A nanobody against a basic, aromatic face of a SOSS complex subunit B homolog

The most distinctive feature of the site is a tryptophan that lies on a strand of the target beside a phenylalanine, giving a binder a broad aromatic surface to cover. Basic residues sit close by, so the same small area also offers positive charge. The target is a SOSS complex subunit B homolog from Strongyloididae, and the sequence shown may be only one of its domains.

Target: MVNGDNKVASLHSMKIIPIASLVPQMPAVNLEFMVLEKGEIQTAANRRIFVVVKIADKTGSCQLTIWNEFAEFVRIGDICRLADGIVQVYKGKLGVVCGKNSKIMKFGEFFLNISEVPDVSTYKEEYRQYGKEISNL

The binder is a nanobody, a single antibody domain whose three variable loops (CDR1 to CDR3) usually make most of the contacts. Both chains are numbered sequentially as shown.

Starting binder: EVQLVESGGGLVQPGGSLRLSCAASGRIGDNWELGWFRQAPGQEREFVALISWAENNTDYSDSAKGRFTISRDNAKNTVYLQMNSLKPEDTGVYFCAALFEYLPDQVYWGQGTQVTVSS

Predicted structure:
């Protein structure tokens, strides 16, 4: 591996995708966004805390679920980058998860051009086929 | 797609022991936690114990600590609850549960197995 190849590989270390391009069953995604809304911090059945936030970039908005210490870390108005976010569909709605192998970083407080539309987390009937849903019998 | 089937419940005297088993029939991945909740008549379902599927992280309720041990056998897709020093207040239906780490309101429940601790 020569010097030039190593430099090219380093420049491709993180690819940010547009929120509007999120679709079900994508591999792990990297996002850059502003936090627009933050819900209540809640405790899940596994006794861990989480929060659901609304995030946006210049292409659109979606839901992001953040677990544990990162749930308290993010604030409305923050400009953040999420590495290795998990795309999930639940009850026909697409969202992103900051899971155990994900990382979230603040980029300071620069204004970021955003669009709340389209909201890619709105319900879609065709998305019902994704996700793991179990009805209790 | 995950189905959970409990077994091992029954009638036991105070101070006795029981071992509950829960076989999962679907995929179990690294991001799962499996465990046990219980429900006495007229009570809400309460947490007993959880174990991570990929790691040896365990969590127990205060009432279970020191008396109950959760374990797993990944080759058999099975989680176990060894219950020792049983008391009448442990009586209830014990439900196996599977929790996805990424979806906090998605819990898969088994049908439950009755545990009765009585003379």

The structures are models, and every gain or loss in binding described here is predicted, not measured. In the starting model, Pro104 of the binder's CDR3 covers the target's Phe50 and Trp67. Glu33 in CDR1 and Glu101 in CDR3 both form salt bridges with the target's Arg48, while Asp59 in CDR2 pairs with its Arg47. Each round below is compared with the running best.

The first round makes two CDR3 mutations, leucine 99 to serine and aspartate 105 to tyrosine. Leu99 rests on the target's Ala45 and Asn46, and Asp105 on its Tyr90. Basically, the pair is predicted to push binding downward, and the starting design remains the running best. Neither new side chain is placed with confidence. Serine is smaller and more polar than leucine, so it probably covers Ala45 less well.

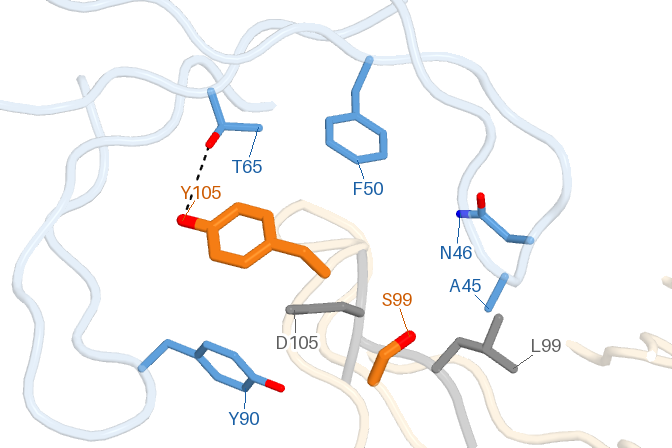
Leucine 99 to serine and aspartate 105 to tyrosine near target residues Ala45, Asn46 and Tyr90, with the old side chains gray, the new ones orange and the target blue. In every panel, a dashed line is a polar contact in that particular model; a bond that most other predictions lack is treated as absent in the text.

The second round combines glutamate 101 to aspartate with tyrosine 108 to valine, both in CDR3. Glu101 forms salt bridges with Arg48 and Lys100 of the target; Tyr108 leans on its Ile134. The double variant should bind the target about as well as the running best, which is kept. Asp101 holds the Arg48 salt bridge and adds a backbone hydrogen bond to Trp67, but loses Lys100. Val108 has no steady contact, and the binder shifts slightly in its pose. Aspartate keeps the negative charge, which may be why little is lost.

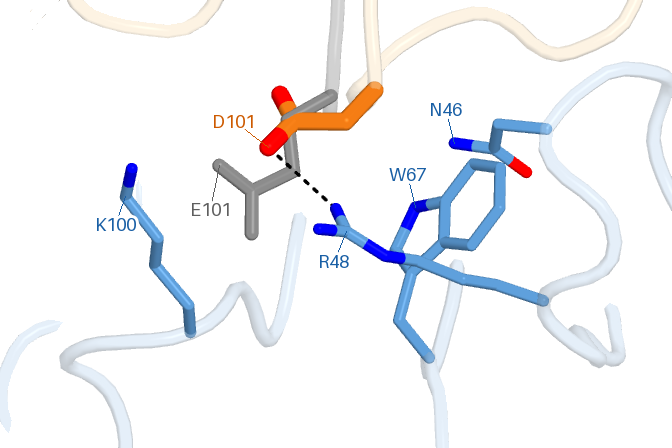
Glutamate 101 to aspartate near target residues Asn46, Arg48, Trp67 and Lys100.

The third round changes proline 104 to isoleucine, at the CDR3 position that covers the target's Phe50 and Trp67. The mutation appears to impair binding to the target in the model, so the running best stands. The isoleucine is not placed confidently. A likely reason is that proline stiffens the loop in a way isoleucine cannot.

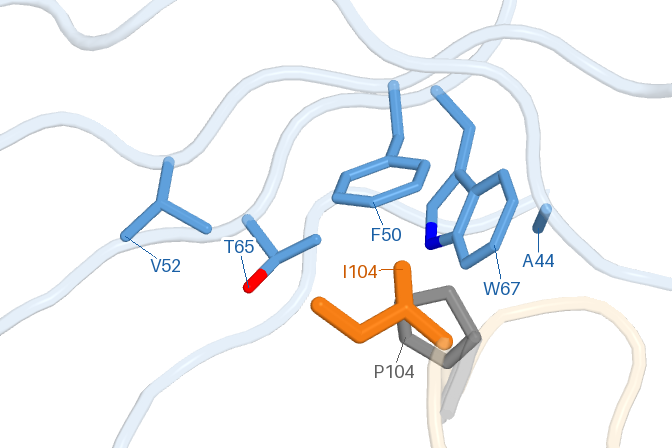
Proline 104 to isoleucine near target residues Phe50, Thr65 and Trp67.

The fourth round takes aspartate 105 to tyrosine alone, again starting from contact with the target's Tyr90. My guess, from the predictions, is that this leaves binding about unchanged, and the running best is kept. Tyr105 touches Phe50 as well as Tyr90, and Glu101 gains a backbone hydrogen bond to Asn46, while Tyr102 loses Ile86. The added aromatic contact may simply be offset by that loss. Since this mutation is tolerated alone, suspicion for the first round falls on serine 99.

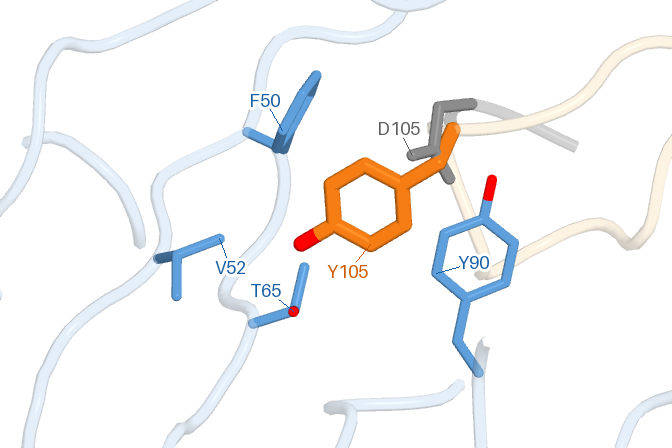
Aspartate 105 to tyrosine near target residues Phe50 and Tyr90.

The fifth round changes glutamate 33 to glutamine in CDR1. Glu33 has a hydrogen bond to the target's Asn46 and a salt bridge with its Arg48. Annotation for the binder: this mutation is predicted to make it bind the target better, and the variant becomes the running best. Gln33 keeps the bond to Asn46 but gives up the salt bridge. Pro104 gains contact with Thr65, while Glu101 loses its salt bridge with Lys100. Removing one of two negative charges that share Arg48 may ease their mutual repulsion, though the contacts do not prove it.

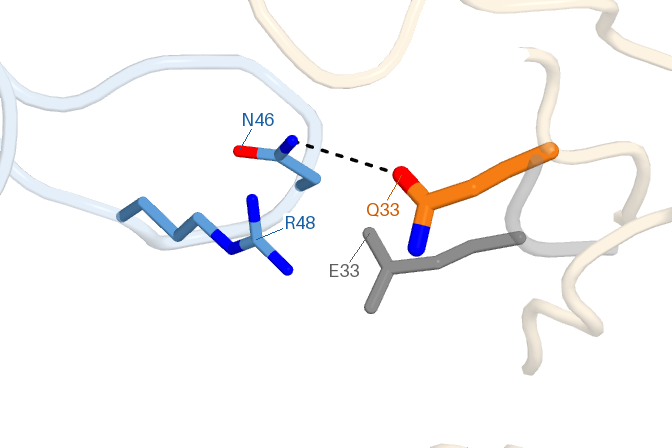
Glutamate 33 to glutamine near target residues Asn46 and Arg48.

The sixth round pairs arginine 27 to serine in CDR1 with proline 104 to isoleucine. Arg27 has no steady contact, whereas Pro104 now covers the target's Phe50, Thr65 and Trp67. Versus the running best, which stays in place, the double variant is probably the weaker binder. Ser27 only grazes Ser135. Ile104 reaches the same three residues as the proline, but the pose shifts, and Leu99, Phe100 and Tyr102 lose contacts with Ala45, Gln88 and Val97 respectively. Contact at 104 is therefore not the whole story, and the loss of proline's stiffness remains a plausible cause.

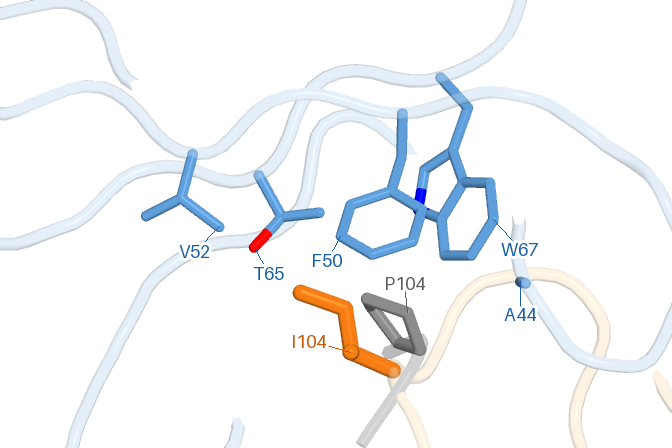
Proline 104 to isoleucine near target residues Phe50, Thr65 and Trp67, in the later design.

The seventh round joins glycine 29 to glutamine in CDR1 with tyrosine 102 to phenylalanine in CDR3. Gly29 has no steady contact. Tyr102 makes a backbone hydrogen bond to the target's Trp67 and lies against Ile86, Val97, Cys98 and Gly99. Basically, this pair is predicted to push binding downward, and the running best is unchanged. Neither replacement is placed confidently. Phenylalanine lacks tyrosine's hydroxyl group, so a lost polar interaction is possible, but the glutamine could equally be at fault.

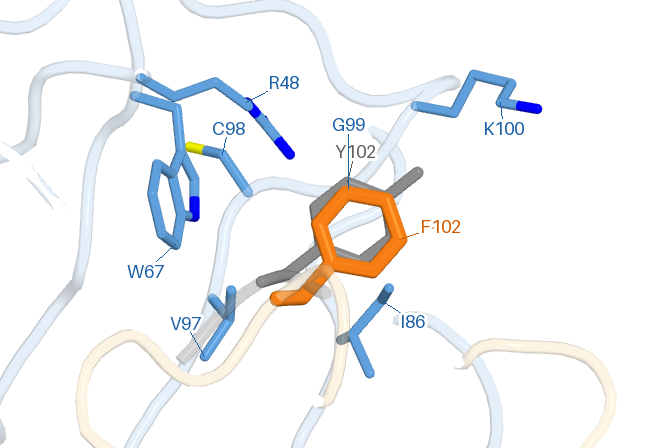
Tyrosine 102 to phenylalanine near target residues Trp67, Ile86, Val97 and Gly99.

The eighth round changes leucine 99 to isoleucine and glutamine 106 to arginine, both in CDR3. Leu99 rests on the target's Ala45 and Asn46; Gln106 has a hydrogen bond to Gln88 and touches Tyr90. The double variant should bind the target more tightly than the running best, and it takes that place. Ile99 keeps both of leucine's contacts. Arg106 keeps those of glutamine and adds Gly131, probably because its side chain is longer. The pair is not separated, so neither mutation can claim the gain.

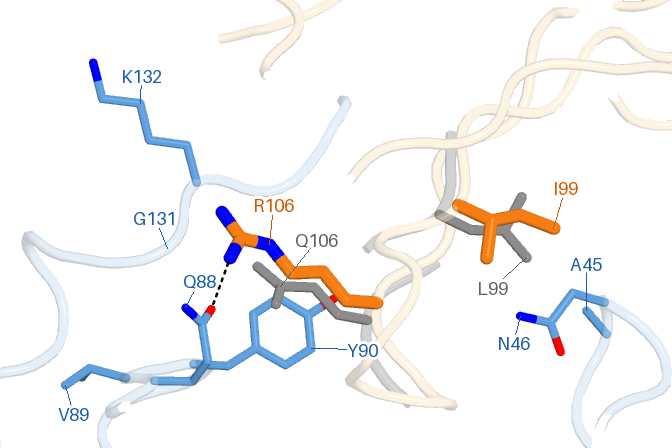
Leucine 99 to isoleucine and glutamine 106 to arginine near target residues Ala45, Asn46, Gln88, Tyr90 and Gly131.

The ninth round combines leucine 103 to tyrosine with tyrosine 108 to isoleucine. Leu103 sits against the target's Tyr90 and Val97, while Tyr108 touches Ile134 and hydrogen-bonds to the backbone of Lys132. The pair appears to impair binding to the target in the model, and the running best is retained. Tyr103 gains a hydrogen bond to the backbone of Gln88 but loses Val97. Ile108 meets Ile134 only lightly and, having no polar group, cannot replace the bond to Lys132. Arg106 also loses its bond to Gln88. Which mutation costs more is unknown.

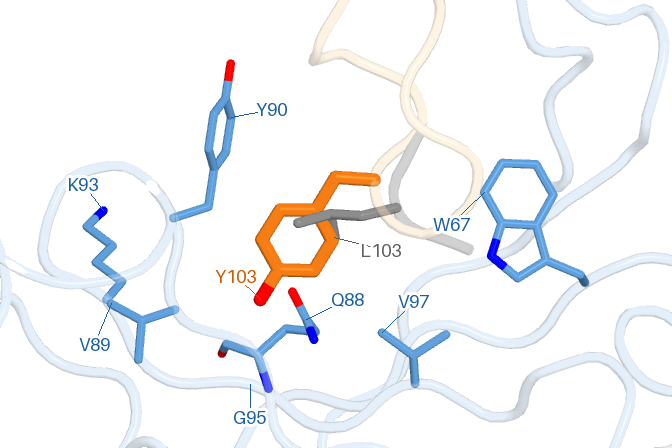
Leucine 103 to tyrosine near target residues Gln88, Tyr90 and Val97.

The tenth round changes leucine 50 to lysine in CDR2 and proline 104 to tyrosine in CDR3. Leu50 rests on the target's Asn46, and Pro104 on its Phe50 and Trp67. My guess, from the predictions, is that the pair weakens binding by a wide margin; the running best stays. Neither new side chain has a trustworthy position. Lysine brings positive charge towards a surface already rich in it, which may contribute.

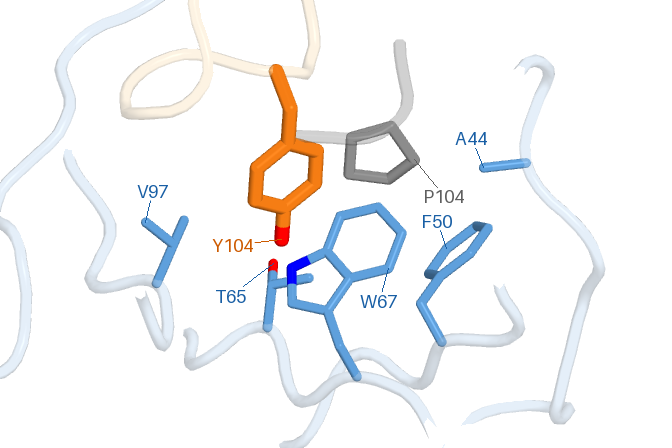
Proline 104 to tyrosine, laid onto the earlier design's pose, near target residues Phe50, Thr65 and Trp67.

The eleventh round pairs glutamate 101 to glycine with proline 104 to leucine. Glu101 holds the target's Arg48 through a salt bridge and a backbone hydrogen bond, and Pro104 covers Phe50 and Trp67. Annotation for the binder: the pair is predicted to make it bind the target much worse, so the running best is kept. Neither replacement is placed reliably. Glycine has no charge to offer Arg48, a likely part of the loss.

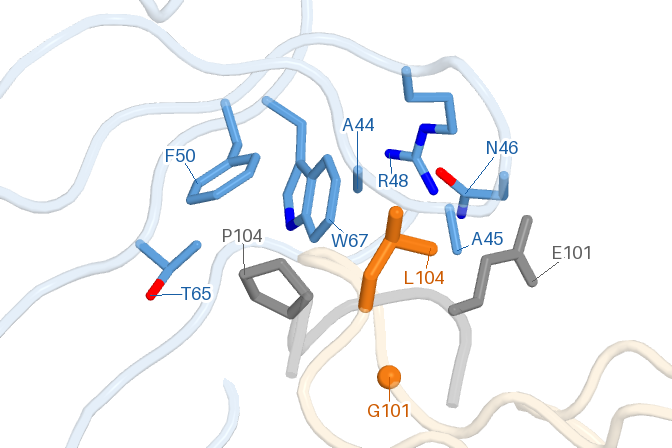
Glutamate 101 to glycine and proline 104 to leucine, laid onto the earlier design's pose, near target residues Arg48, Phe50 and Trp67.

The twelfth round changes proline 104 to asparagine and arginine 106 to serine. Pro104 covers the target's Phe50 and Trp67; Arg106 bonds to Gln88 and touches Tyr90 and Gly131. Versus the running best, which is not replaced, the double variant is probably the weaker binder by far. Both new positions are uncertain. Polar asparagine suits an aromatic surface poorly, and serine is too short to do arginine's work, but the two effects cannot be separated.

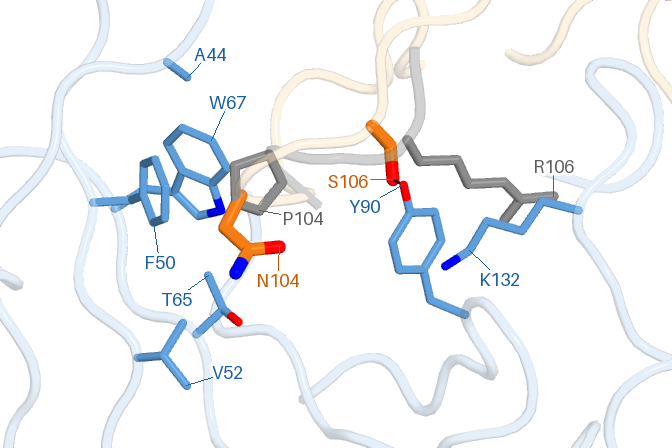
Proline 104 to asparagine and arginine 106 to serine near target residues Phe50, Trp67 and Tyr90.

The thirteenth round tests glutamate 101 to aspartate alone, at the position that grips the target's Arg48. Basically, the mutation is predicted to push binding sharply downward, and the running best holds. Asp101 makes only faint contact with Asn46, Arg48 and Trp67, and the salt bridge is gone. The same mutation looks nearly neutral in the second round, but there Glu33 is still present. With glutamine at 33, residue 101 is the main acid facing Arg48, which may make its reach matter more.

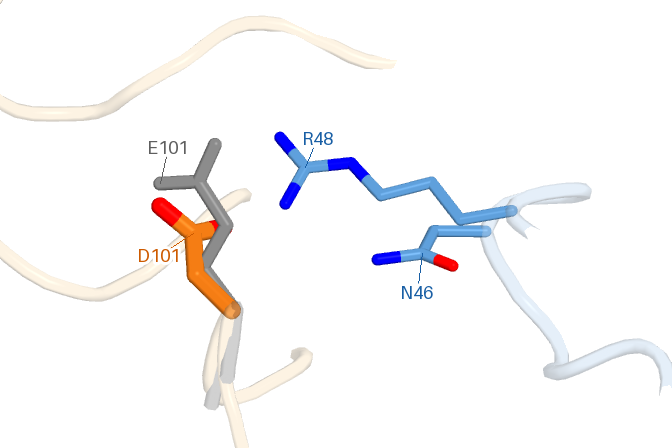
Glutamate 101 to aspartate near target residues Asn46 and Arg48, in the later design.

The fourteenth round combines leucine 103 to asparagine with arginine 106 to alanine. Leu103 sits against the target's Tyr90 and Val97; Arg106 bonds to Gln88 and touches Tyr90 and Gly131. The double variant should bind the target less tightly than the running best, which is kept. Asn103 touches Gln88 instead, and Ala106 keeps only Tyr90. Glu101 gains a backbone hydrogen bond to Asn46, evidently not enough to compensate. Alanine's short, uncharged side chain probably explains the contacts lost at 106.

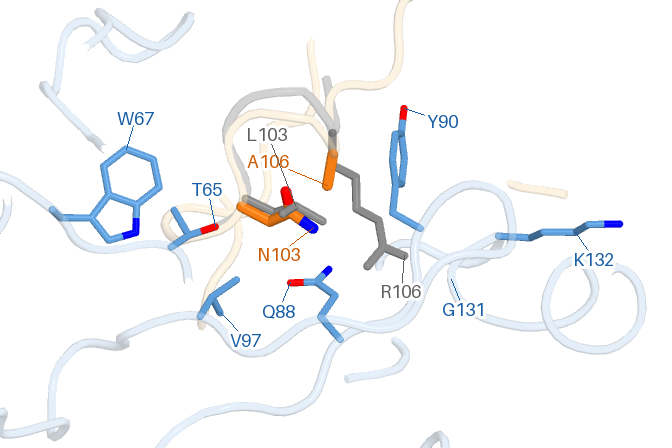
Leucine 103 to asparagine and arginine 106 to alanine near target residues Gln88, Tyr90, Val97 and Gly131.

The fifteenth round changes arginine 106 to tyrosine alone, starting from the same contacts with the target's Gln88, Tyr90 and Gly131. The mutation appears to impair binding to the target in the model, and the running best remains. Tyr106 still touches Tyr90 and Gly131 and hydrogen-bonds to the backbone of Gly131, but the bond to Gln88 disappears and Ile99 loses Asn46. The loss of arginine's positive charge may also count.

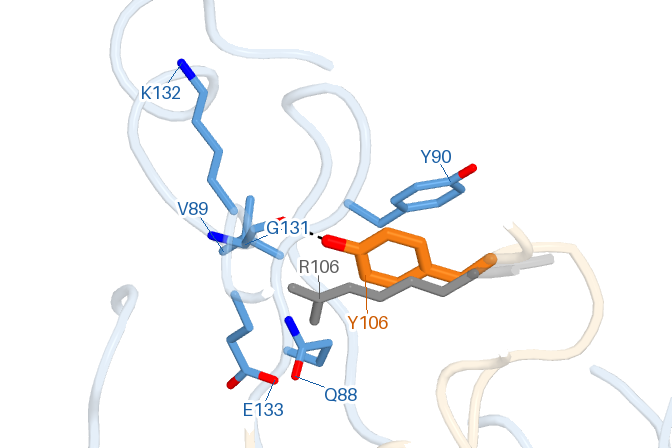
Arginine 106 to tyrosine near target residues Gln88, Tyr90 and Gly131.

The sixteenth round pairs tryptophan 32 to phenylalanine in CDR1 with tyrosine 102 to aspartate in CDR3. Trp32 has no steady contact. Tyr102 bonds to the target's Trp67 and Lys100 and lies against Ile86, Val97, Cys98 and Gly99. My guess, from the predictions, is that the pair strengthens binding, and it becomes the running best. Phe32 now rests on Ile134, a match of nonpolar surfaces. Asp102 keeps the backbone bond to Trp67 and contact with Val97 and gains a hydrogen bond to Gln88, while Arg106 loses its own. The credit cannot be divided.

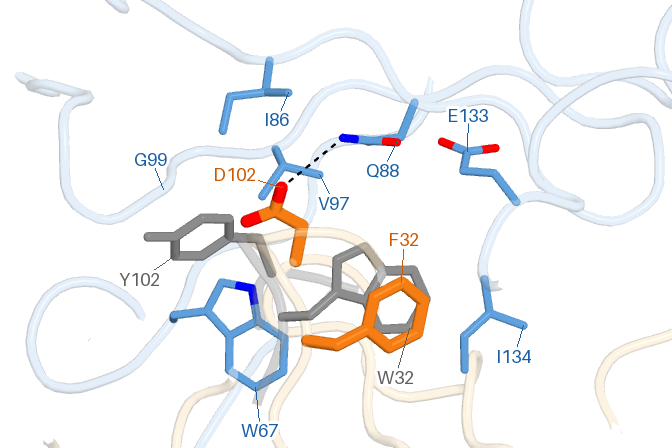
Tryptophan 32 to phenylalanine and tyrosine 102 to aspartate near target residues Trp67, Gln88, Val97 and Ile134.

The seventeenth round changes valine 107 to isoleucine, in a part of CDR3 that only skims the target's Ala45. Annotation for the binder: this mutation is predicted to make it bind the target much worse, and the running best stays. Ile107 skims Ala45 just as valine does, so the contacts do not explain the loss. The slightly larger side chain may fit poorly.

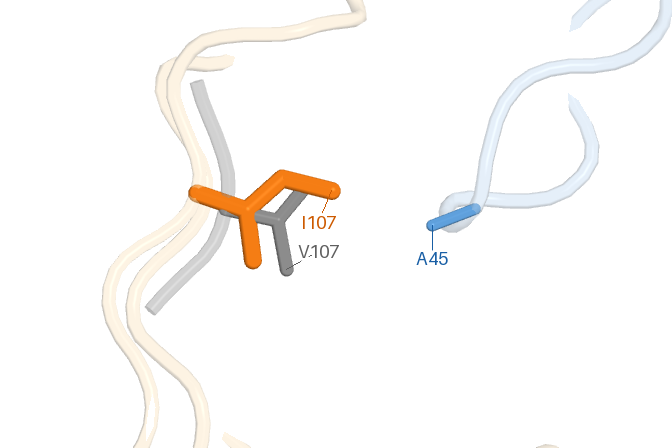
Valine 107 to isoleucine near target residue Ala45.

The overall best is therefore the variant from the sixteenth round, predicted to bind far better than the starting design. It carries Phe32, Gln33, Ile99, Asp102 and Arg106.

Final binder: EVQLVESGGGLVQPGGSLRLSCAASGRIGDNFQLGWFRQAPGQEREFVALISWAENNTDYSDSAKGRFTISRDNAKNTVYLQMNSLKPEDTGVYFCAAIFEDLPDRVYWGQGTQVTVSS

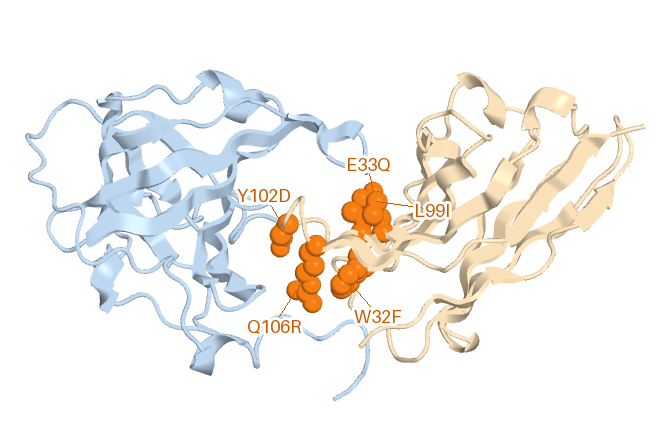
The whole final complex, with the target pale blue, the binder pale orange and the side chains that differ from the start shown as orange spheres.

What this target wants, as far as the predictions show, is a stiff, mostly nonpolar CDR3 flanked by well-placed charges. Position 104 favors proline against Phe50 and Trp67: isoleucine fails alone, and every other replacement fails in company. Position 99 favors a branched nonpolar side chain on Ala45 and Asn46, and serine is best avoided. Leucine at 103 looks preferable to tyrosine or asparagine, though neither is tested alone.

Charge needs more care. Glutamate at 101 suits Arg48, and shortening it is costly once glutamine occupies 33, where an uncharged partner for Asn46 is favored. Arginine at 106 is preferred to tyrosine, and probably to serine or alanine; in the final model it also forms a salt bridge with Glu133. Aspartate at 102 and phenylalanine at 32 are favored only as a pair. Position 105 tolerates aspartate or tyrosine, and 107 should stay valine. Lysine at 50 is a doubtful choice near so many basic residues, although its one test is shared with a change at 104.